# Swaps in a minibinder against a Bacillus DUF2750 protein

The target is a DUF2750 domain-containing protein from Bacillus.

Target sequence: MNEKELEMTLKLDPEKRYRYFIKKVVDYEEVWSLSNDKGWAISEDDNGTIQLHFWPTEEHAKQCSIEKWKGTYPESISLEDFVENWLPGMLEDKVGISIFFNNIDSVSIPISQVLSDIKDELENY

Starting binder: MEKRYSDMTDEEREARALELTGGRPRPQSRFLPLLPKKTPDDPSPAPYSREALRELREELARER

In silico complex, binder last:
């Protein structure tokens, strides 16, 4: 991904960043998070829900490895593992999902909707 | 039954976009300590330690 695409996508409105995420993860069949030897990057949303964070590319995740998440690094998750294990487990545990944080805001959406959107996008191929 | 994104009307997509908006000013998320990964001994399908999640939730509840 070139630097112009990186810069442009980071500045997209949340809805457009969500659409970019869905298309990109289905196209590349991988999802990115941040972690290190201490664990996965998480936050608490304004409703008190603990959420995990995901990005469409390594480069997008890397942009957020700063401040409180300094020392984390991008970690790839296969789309299959994401759909079959991560999302169902998070749904069972009531862990929220935060998509494409850009150091300003992110998309929070019900996990069932993310699953539906991924499956719908797969059918378009 | 979940409604597929492709089956939504334009009005439904606009309503969903409003729900999806994290809001530009002052996102309400706060950073938390990293959530430990599950250990090899953990039979859970979740990628994180469920015990650590429970302990974190108890700590956050005390802070409120």
């Amino acid at each position: 991904m070139n630097e112009k695409e990186l810069e442009m996508t980071l500045k997209l409105d949340p809805e457009k960043r969500y659409r970019y995420f869905i298309k990109k993860v289905v196209d590349y069949e991988e999802v990115w998070s941040l972690s290190n030897d201490k664990g996965w990057a998480i936050s608490e949303d304004d409703n008190g829900t603990i959420q995990l964070h995901f990005w469409p590319t390594e480069e997008h995740a890397k942009q957020c490895s700063i401040e409180k998440w300094k020392g984390t690094y991008p970690e790839s998750i296969s789309l299959e593992d994401f759909v079959e294990n991560w999302l169902p487990g998070m749904l069972e545990d009531k862990v929220g999902i935060s998509i494409f944080f850009n150091n300003i805001d992110s998309v929070s959406i019900p996990i069932s909707q993310v699953l539906s959107d991924i499956k719908d996008e797969l059918e378009n191929y | 039954m979940e409604k597929r994104y492709s089956d939504m009307t334009d009005e439904e997509r606009e309503a969903r976009a409003l729900e999806l908006t994290g809001g530009r000013p002052r996102p309400q998320s706060r950073f938390l300590p990293l959530l430990p990964k599950k250990t090899p001994d953990d039979p859970s399908p979740a990628p994180y330690s469920r015990e650590a999640l429970r302990e974190l939730r108890e700590e956050l509840a005390r802070e409120r």

All structures and outcomes here are computed predictions, with no experimental confirmation.

## Y5N+Y48K+L56W

Is predicted binding increased, decreased or unchanged by Y5N+Y48K+L56W?

Result: Greatly decreased, so the starting binder remains the working design. Originally, binder Tyr48 lies against target Leu52 and hydrogen-bonds to Asp93, binder Leu56 meets target Ile50, and binder Tyr5 only grazes the surface. The variant cannot be placed reliably on the target, and no single swap can be blamed.

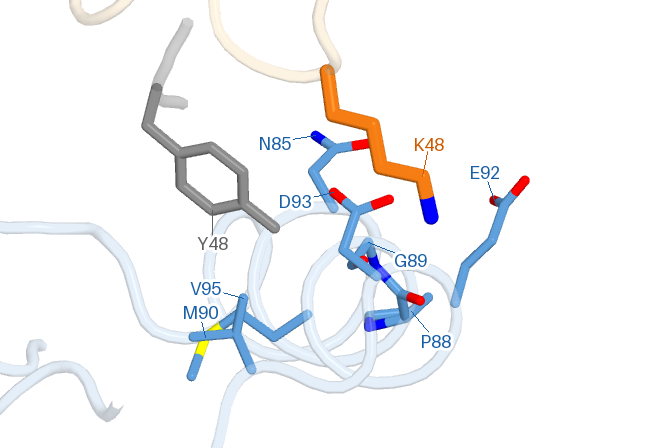
Y48K laid onto the earlier pose, with the old side chain gray, the new one orange and target residues, including Glu92 and Asp93, blue. Dashes in these pictures mark polar contacts in a single prediction; the text counts only contacts that most of the models share.

## L32P

True or false: L32P strengthens predicted binding.

Result: False; modelled binding gets weaker, and the swap is dropped. Binder Leu32 forms a backbone hydrogen bond with target Ile42 and nestles among Ile42, Ser43, Glu44 and Ile50. Proline keeps no lasting contact, the pose shifts, and binder Pro33 pairs with target Ile42 instead. Proline lacks a backbone NH, which probably upsets the original pairing.

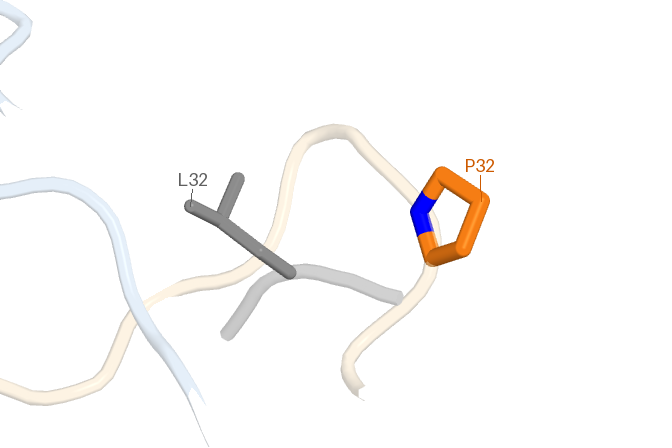
L32P, with the old binder laid onto the new pose and no target residue near enough to draw.

## F31W+K37R+L53G

Can F31W+K37R+L53G be regarded as beneficial for engaging the target?

Result: No, it is predicted to be detrimental and is set aside. Binder Trp31 keeps target Lys68 but loses Trp69, while binder Arg37 preserves the salt bridge to target Glu75. In the binder's second helix, Gly53 gives up most of leucine's hydrophobic contact with target Ile50 and Val95. The pose moves and backbone bonds to target Ile42 and Glu44 disappear, though the responsible swap is unclear.

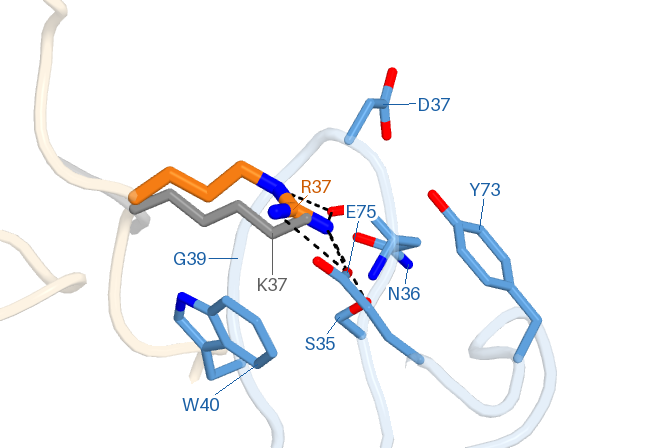
K37R beside target Ser35, Asn36, Trp40 and Glu75.

## P47G

If we swap in P47G, does the binder hold onto the target any differently?

Result: Yes, it is predicted to hold on better, and P47G joins the working design. This loop position loses proline's contacts with the rings of target Trp40 and Trp86 but keeps its backbone hydrogen bond to Trp40. Binder Pro45 now reaches target Asn85 and Gly89, and binder Ala46 meets target Trp86. Glycine's flexibility may let these neighbours settle closer.

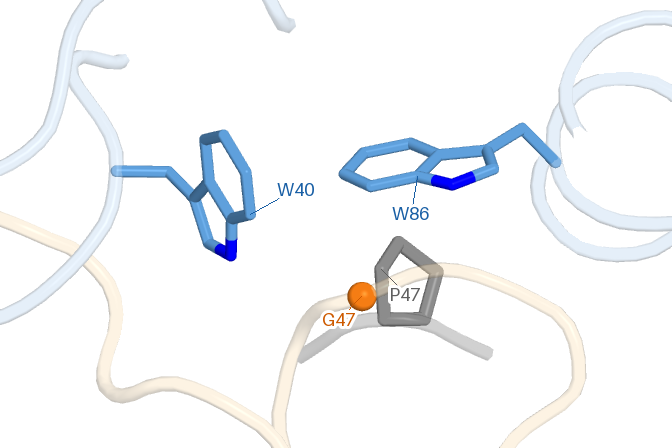
P47G with target Trp40 and Trp86.

## Q28I+S29D+A46N

Does Q28I+S29D+A46N weaken binding?

Result: Yes, in the model it does, and none of the swaps is kept. In a shifted pose, binder Ile28 gains contact with target Ser43, His53, Trp69 and Phe101, and binder Asn46 bonds to the backbone of target Trp86. However, binder Asp29 loses serine's hydrogen bond to target Gln51 and sits near target Asp46. Repulsion between these acids may outweigh the gains, although this step does not isolate it.

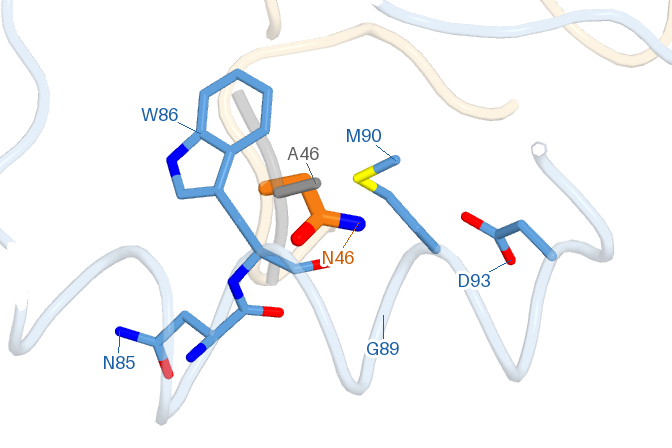
A46N near target Asn85, Trp86 and Gly89.

## P25F+P33V+A46N

If the binder carried P25F+P33V+A46N, would its binding get stronger?

Result: No, it is expected to weaken sharply, so the working design stands. Binder Phe25 finds a new contact at target Ser43, binder Val33 skims target Ile42 as proline does, and binder Asn46 again bonds to target Trp86. The pose changes, costing binder Arg30 its backbone bond and salt bridge to target Glu44. Removing both prolines may loosen the loops that position this strand.

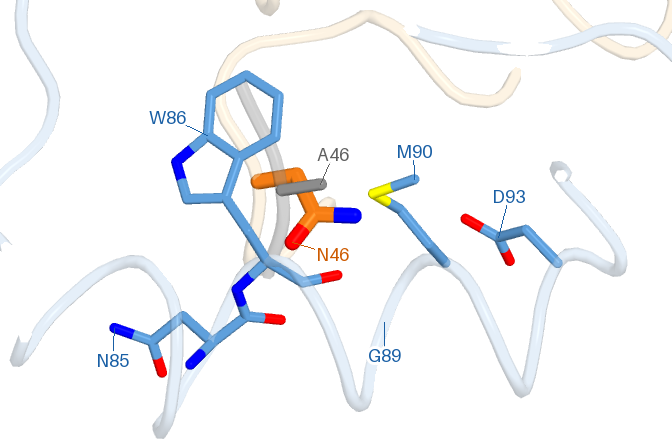
A46N with target Trp86, Gly89 and Met90.

## L20V+L34F+L60Y

Does L20V+L34F+L60Y leave predicted binding increased, decreased or unchanged?

Result: Decreased, and the set is dropped. Binder Val20 gains target Ile109 and Pro110, and binder Phe34 adds target Asn36 and Trp69 to leucine's contacts. Binder Tyr60 loses target Ile50, and in the altered pose binder Leu32 loses its backbone bond to target Ile42. The added contacts apparently fail to make up for these losses.

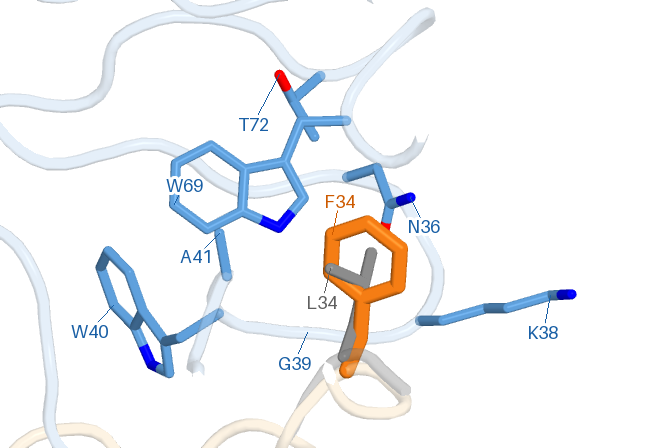
L34F among target Asn36, Trp40, Trp69 and Thr72.

## P27S+Q28I+Y48R

True or false: P27S+Q28I+Y48R strengthens predicted binding.

Result: True, modelled binding improves, and all three swaps enter the working design. Binder Ser27 trades proline's contact with target Asp105 for backbone hydrogen bonding to Asp46. Binder Ile28 tucks against target Ser43, His53, Trp69 and Phe101, a largely aromatic patch that glutamine misses. Binder Arg48 leaves target Leu52, rests on Trp86, bonds to the Gly89 backbone and forms a salt bridge with Asp93. The pose also shifts, bringing binder Arg4 to target Asp120 and Glu123. This step alone cannot divide the credit.

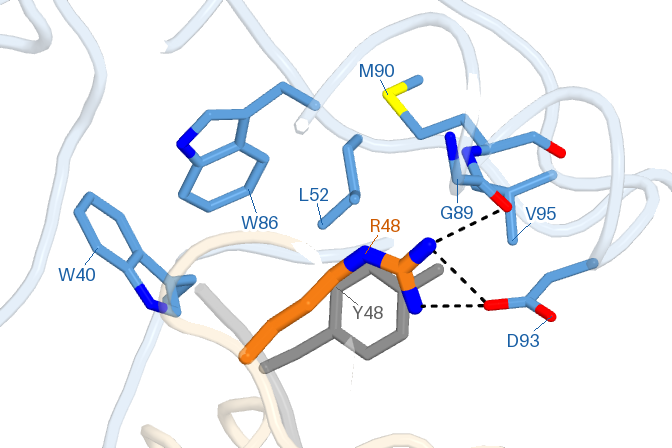
Y48R with target Leu52, Trp86, Gly89 and Asp93.

## R24Y

Is R24Y beneficial for engagement of the target?

Result: No, it is predicted to be highly detrimental, so binder Arg24 stays. Neither residue makes a persistent target contact from this loop position, leaving the size of the drop unexplained locally. Farther away, binder Arg4 loses target Asp120 and binder Tyr5 loses target Glu121, which suggests an indirect effect.

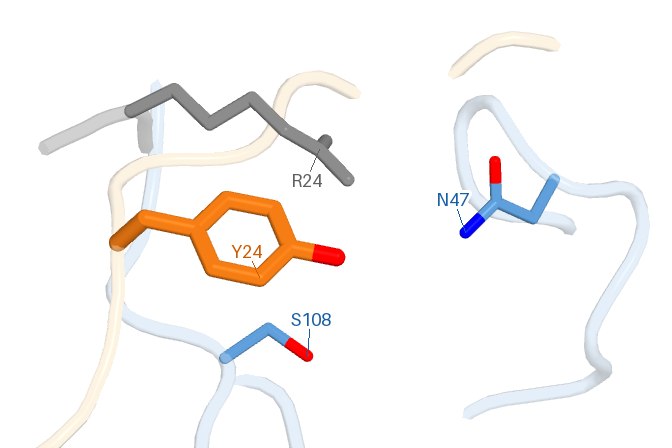
R24Y near target Asn47 and Ser108.

## P25G

With P25G swapped in, does the binder hold on any differently?

Result: Yes, its predicted hold improves, and the swap is carried forward. Binder Pro25 leans on target Pro14 and Asp105, which glycine merely brushes. Nearby, binder Ser27 gains a side-chain hydrogen bond to target Asp46 in place of one from its backbone. A more flexible loop may fit better, though the contacts do not clearly account for the gain.

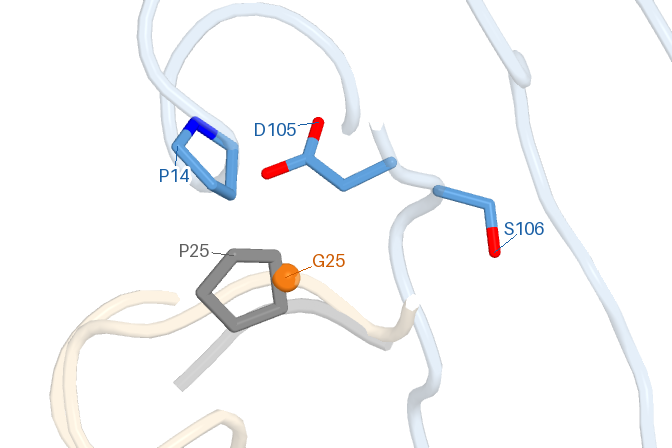
P25G beside target Pro14, Asp105 and Ser106.

## L34Y

Does L34Y weaken binding?

Result: Yes, computed binding falls steeply, and leucine is retained. Binder Leu34 sits among target Lys38, Gly39, Trp40 and Thr72, and tyrosine adds Asn36, Ala41 and Trp69. Yet binder Gly47 loses its bond to target Trp40, and binder Ala46 and Arg48 leave target Trp86. The bulkier ring may disturb that neighbouring loop even as it touches more of the target.

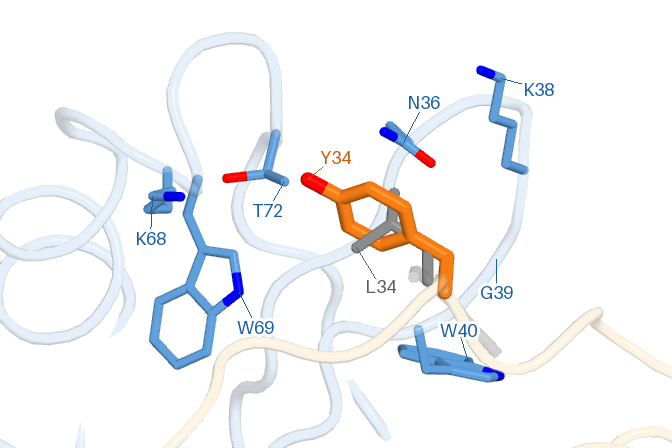
L34Y among target Lys38, Trp40, Trp69 and Thr72.

## E14R+L32F+L34F

Would a binder carrying E14R+L32F+L34F bind more strongly?

Result: No, it is predicted to bind much more weakly and is discarded. In the binder's first helix, Arg14 replaces glutamate's salt bridges to target Lys16 and Arg19 with a positive charge near Lys16. Binder Phe32 keeps the backbone bond to target Ile42, and binder Phe34 again broadens its contacts. Charge repulsion and bulk are both plausible causes; every variant with an aromatic residue at binder position 34 has fared worse.

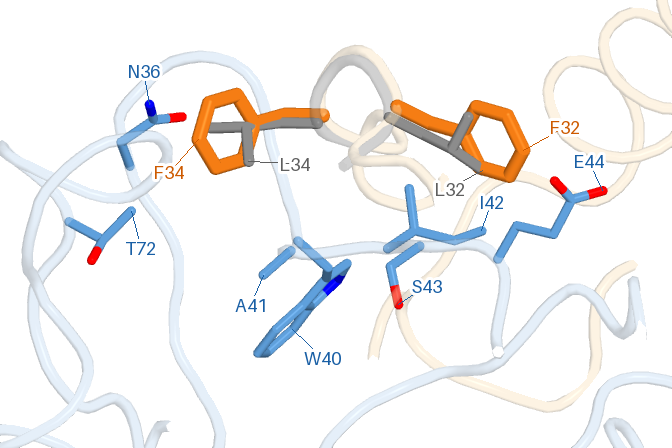
L34F and L32F with target Trp40, Ile42, Glu44 and Thr72.

## G47L

Should predicted binding with G47L be classed as increased, decreased or unchanged?

Result: Greatly decreased, so glycine remains. Binder Leu47 loses the backbone hydrogen bond to target Trp40 and finds no stable contact in return. Proline and glycine both make that bond, so the position probably depends more on backbone shape than on hydrophobic surface.

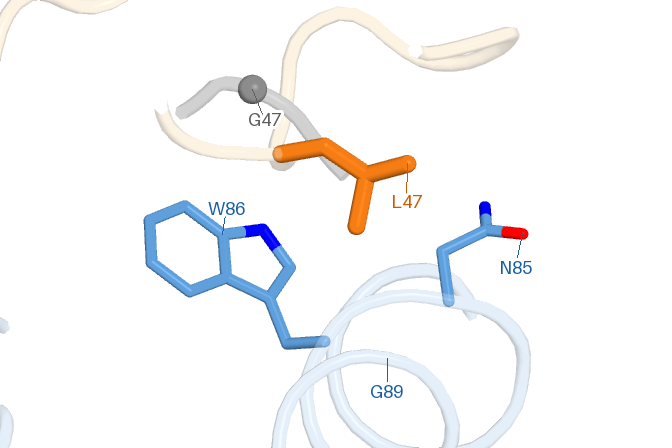
G47L near target Asn85, Trp86 and Gly89.

## E14Y

True or false: E14Y strengthens predicted binding.

Result: False; modelled binding is essentially unchanged, and binder Glu14 stays. Tyrosine still lies along target Glu15, Lys16 and Arg19, but without glutamate's salt bridges. Those bridges therefore seem dispensable when a neutral side chain covers the same surface.

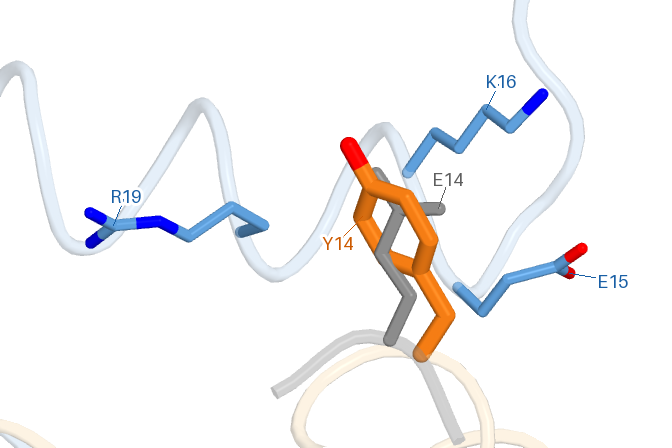
E14Y against target Glu15, Lys16 and Arg19.

## F31Y

Can F31Y be considered beneficial for engaging the target?

Result: No, it is predicted to be inconsequential and is not adopted. From the binder's short strand, either ring contacts target Lys68 and Trp69. The added hydroxyl appears to be tolerated without contributing anything.

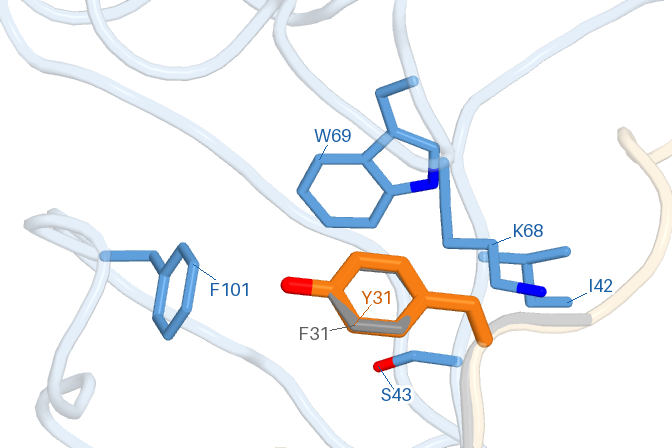
F31Y beside target Lys68, Trp69 and Phe101.

## R48Y

If we swap in R48Y, does the binder's hold change?

Result: Not really; the predicted hold is about the same, and binder Arg48 is kept. Tyrosine returns to target Leu52 and replaces the salt bridge to Asp93 with a hydrogen bond. Either way of engaging that acid seems adequate, which suggests that the gain from P27S+Q28I+Y48R owes more to one or both of the other swaps.

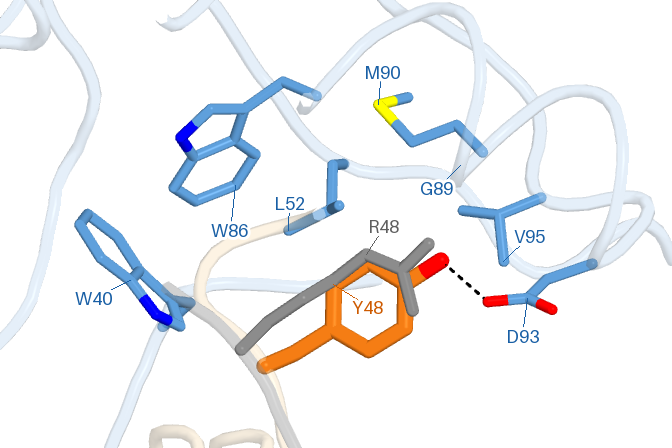
R48Y with target Leu52, Trp86 and Asp93.

## S27E+S29D+A46N

Is binding weakened by S27E+S29D+A46N?

Result: Yes, according to the prediction, and the working design is unchanged. Binder Glu27 and Asp29 keep their backbone pairing but lose the serines' side-chain hydrogen bonds, and they place negative charges beside target Asp46 and Glu44, respectively. Binder Asn46 touches the same residues as alanine. Repulsion is a likely cause, but A46N appears only in losing variants and cannot be cleared.

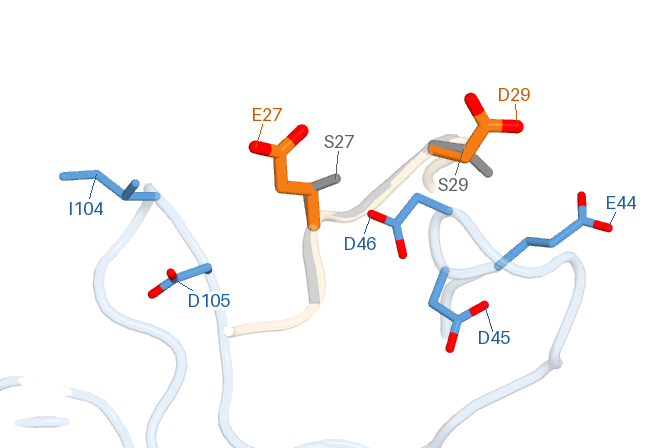
S27E and S29D near target Glu44, Asp45 and Asp46.

## R30S

If the binder carried R30S, would its binding get stronger?

Result: No, it is expected to stay about the same, so binder Arg30 remains. Serine gives up the salt bridge to target Glu44 while preserving the backbone hydrogen bond. The backbone pairing thus seems to matter more here than the charge.

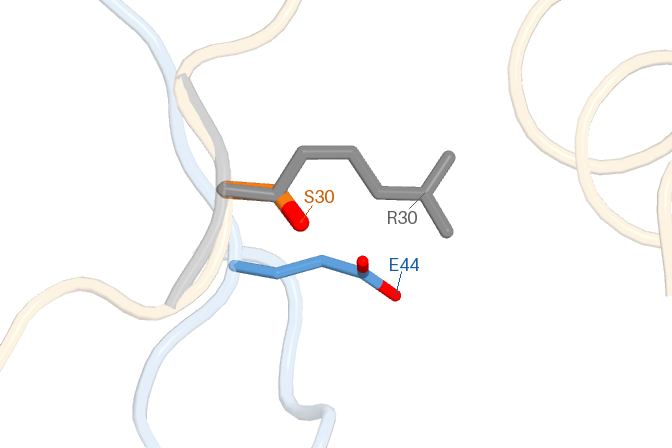
R30S beside target Glu44.

## The final design

The best design overall carries P25G+P27S+Q28I+P47G+Y48R. It is predicted to bind far better than the starting binder, and its interface is modelled with confidence.

Final sequence: MEKRYSDMTDEEREARALELTGGRGRSISRFLPLLPKKTPDDPSPAGRSREALRELREELARER

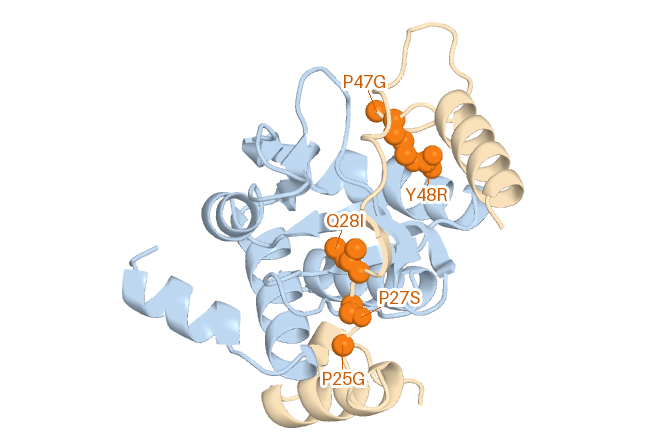
The final complex, with the target pale blue, the binder pale orange and side chains that differ from the start as orange spheres.

## What does this target want from a binder?

The predictions favor an extended binder segment whose backbone, at positions 27 to 35, pairs with target Asp46, Glu44, Ile42 and Trp40. Along it, the best binder has small, neutral serines at 27 and 29, isoleucine at 28 against the aromatic patch, and leucines at 32 and 34. Phenylalanine or tyrosine serves at 31, and position 30 does not appear to need a charge.

In the binder's flanking loops, the predictions favor glycine at 25 and 47, arginine over tyrosine at 24, and arginine or tyrosine at 48 to engage target Asp93. Binder Leu53 and Leu60 cover target Val95 and Ile50, although neither is tested alone. Binder position 14 accepts glutamate or tyrosine against target Lys16 and Arg19.

Single swaps argue against proline at binder position 32, tyrosine at 24 or 34, and leucine at 47. Combined swaps argue, less firmly, against acids at 27 and 29, arginine at 14 and phenylalanine at 34. Throughout, the predictions tend to favor intact backbone hydrogen bonds over extra contact from larger side chains.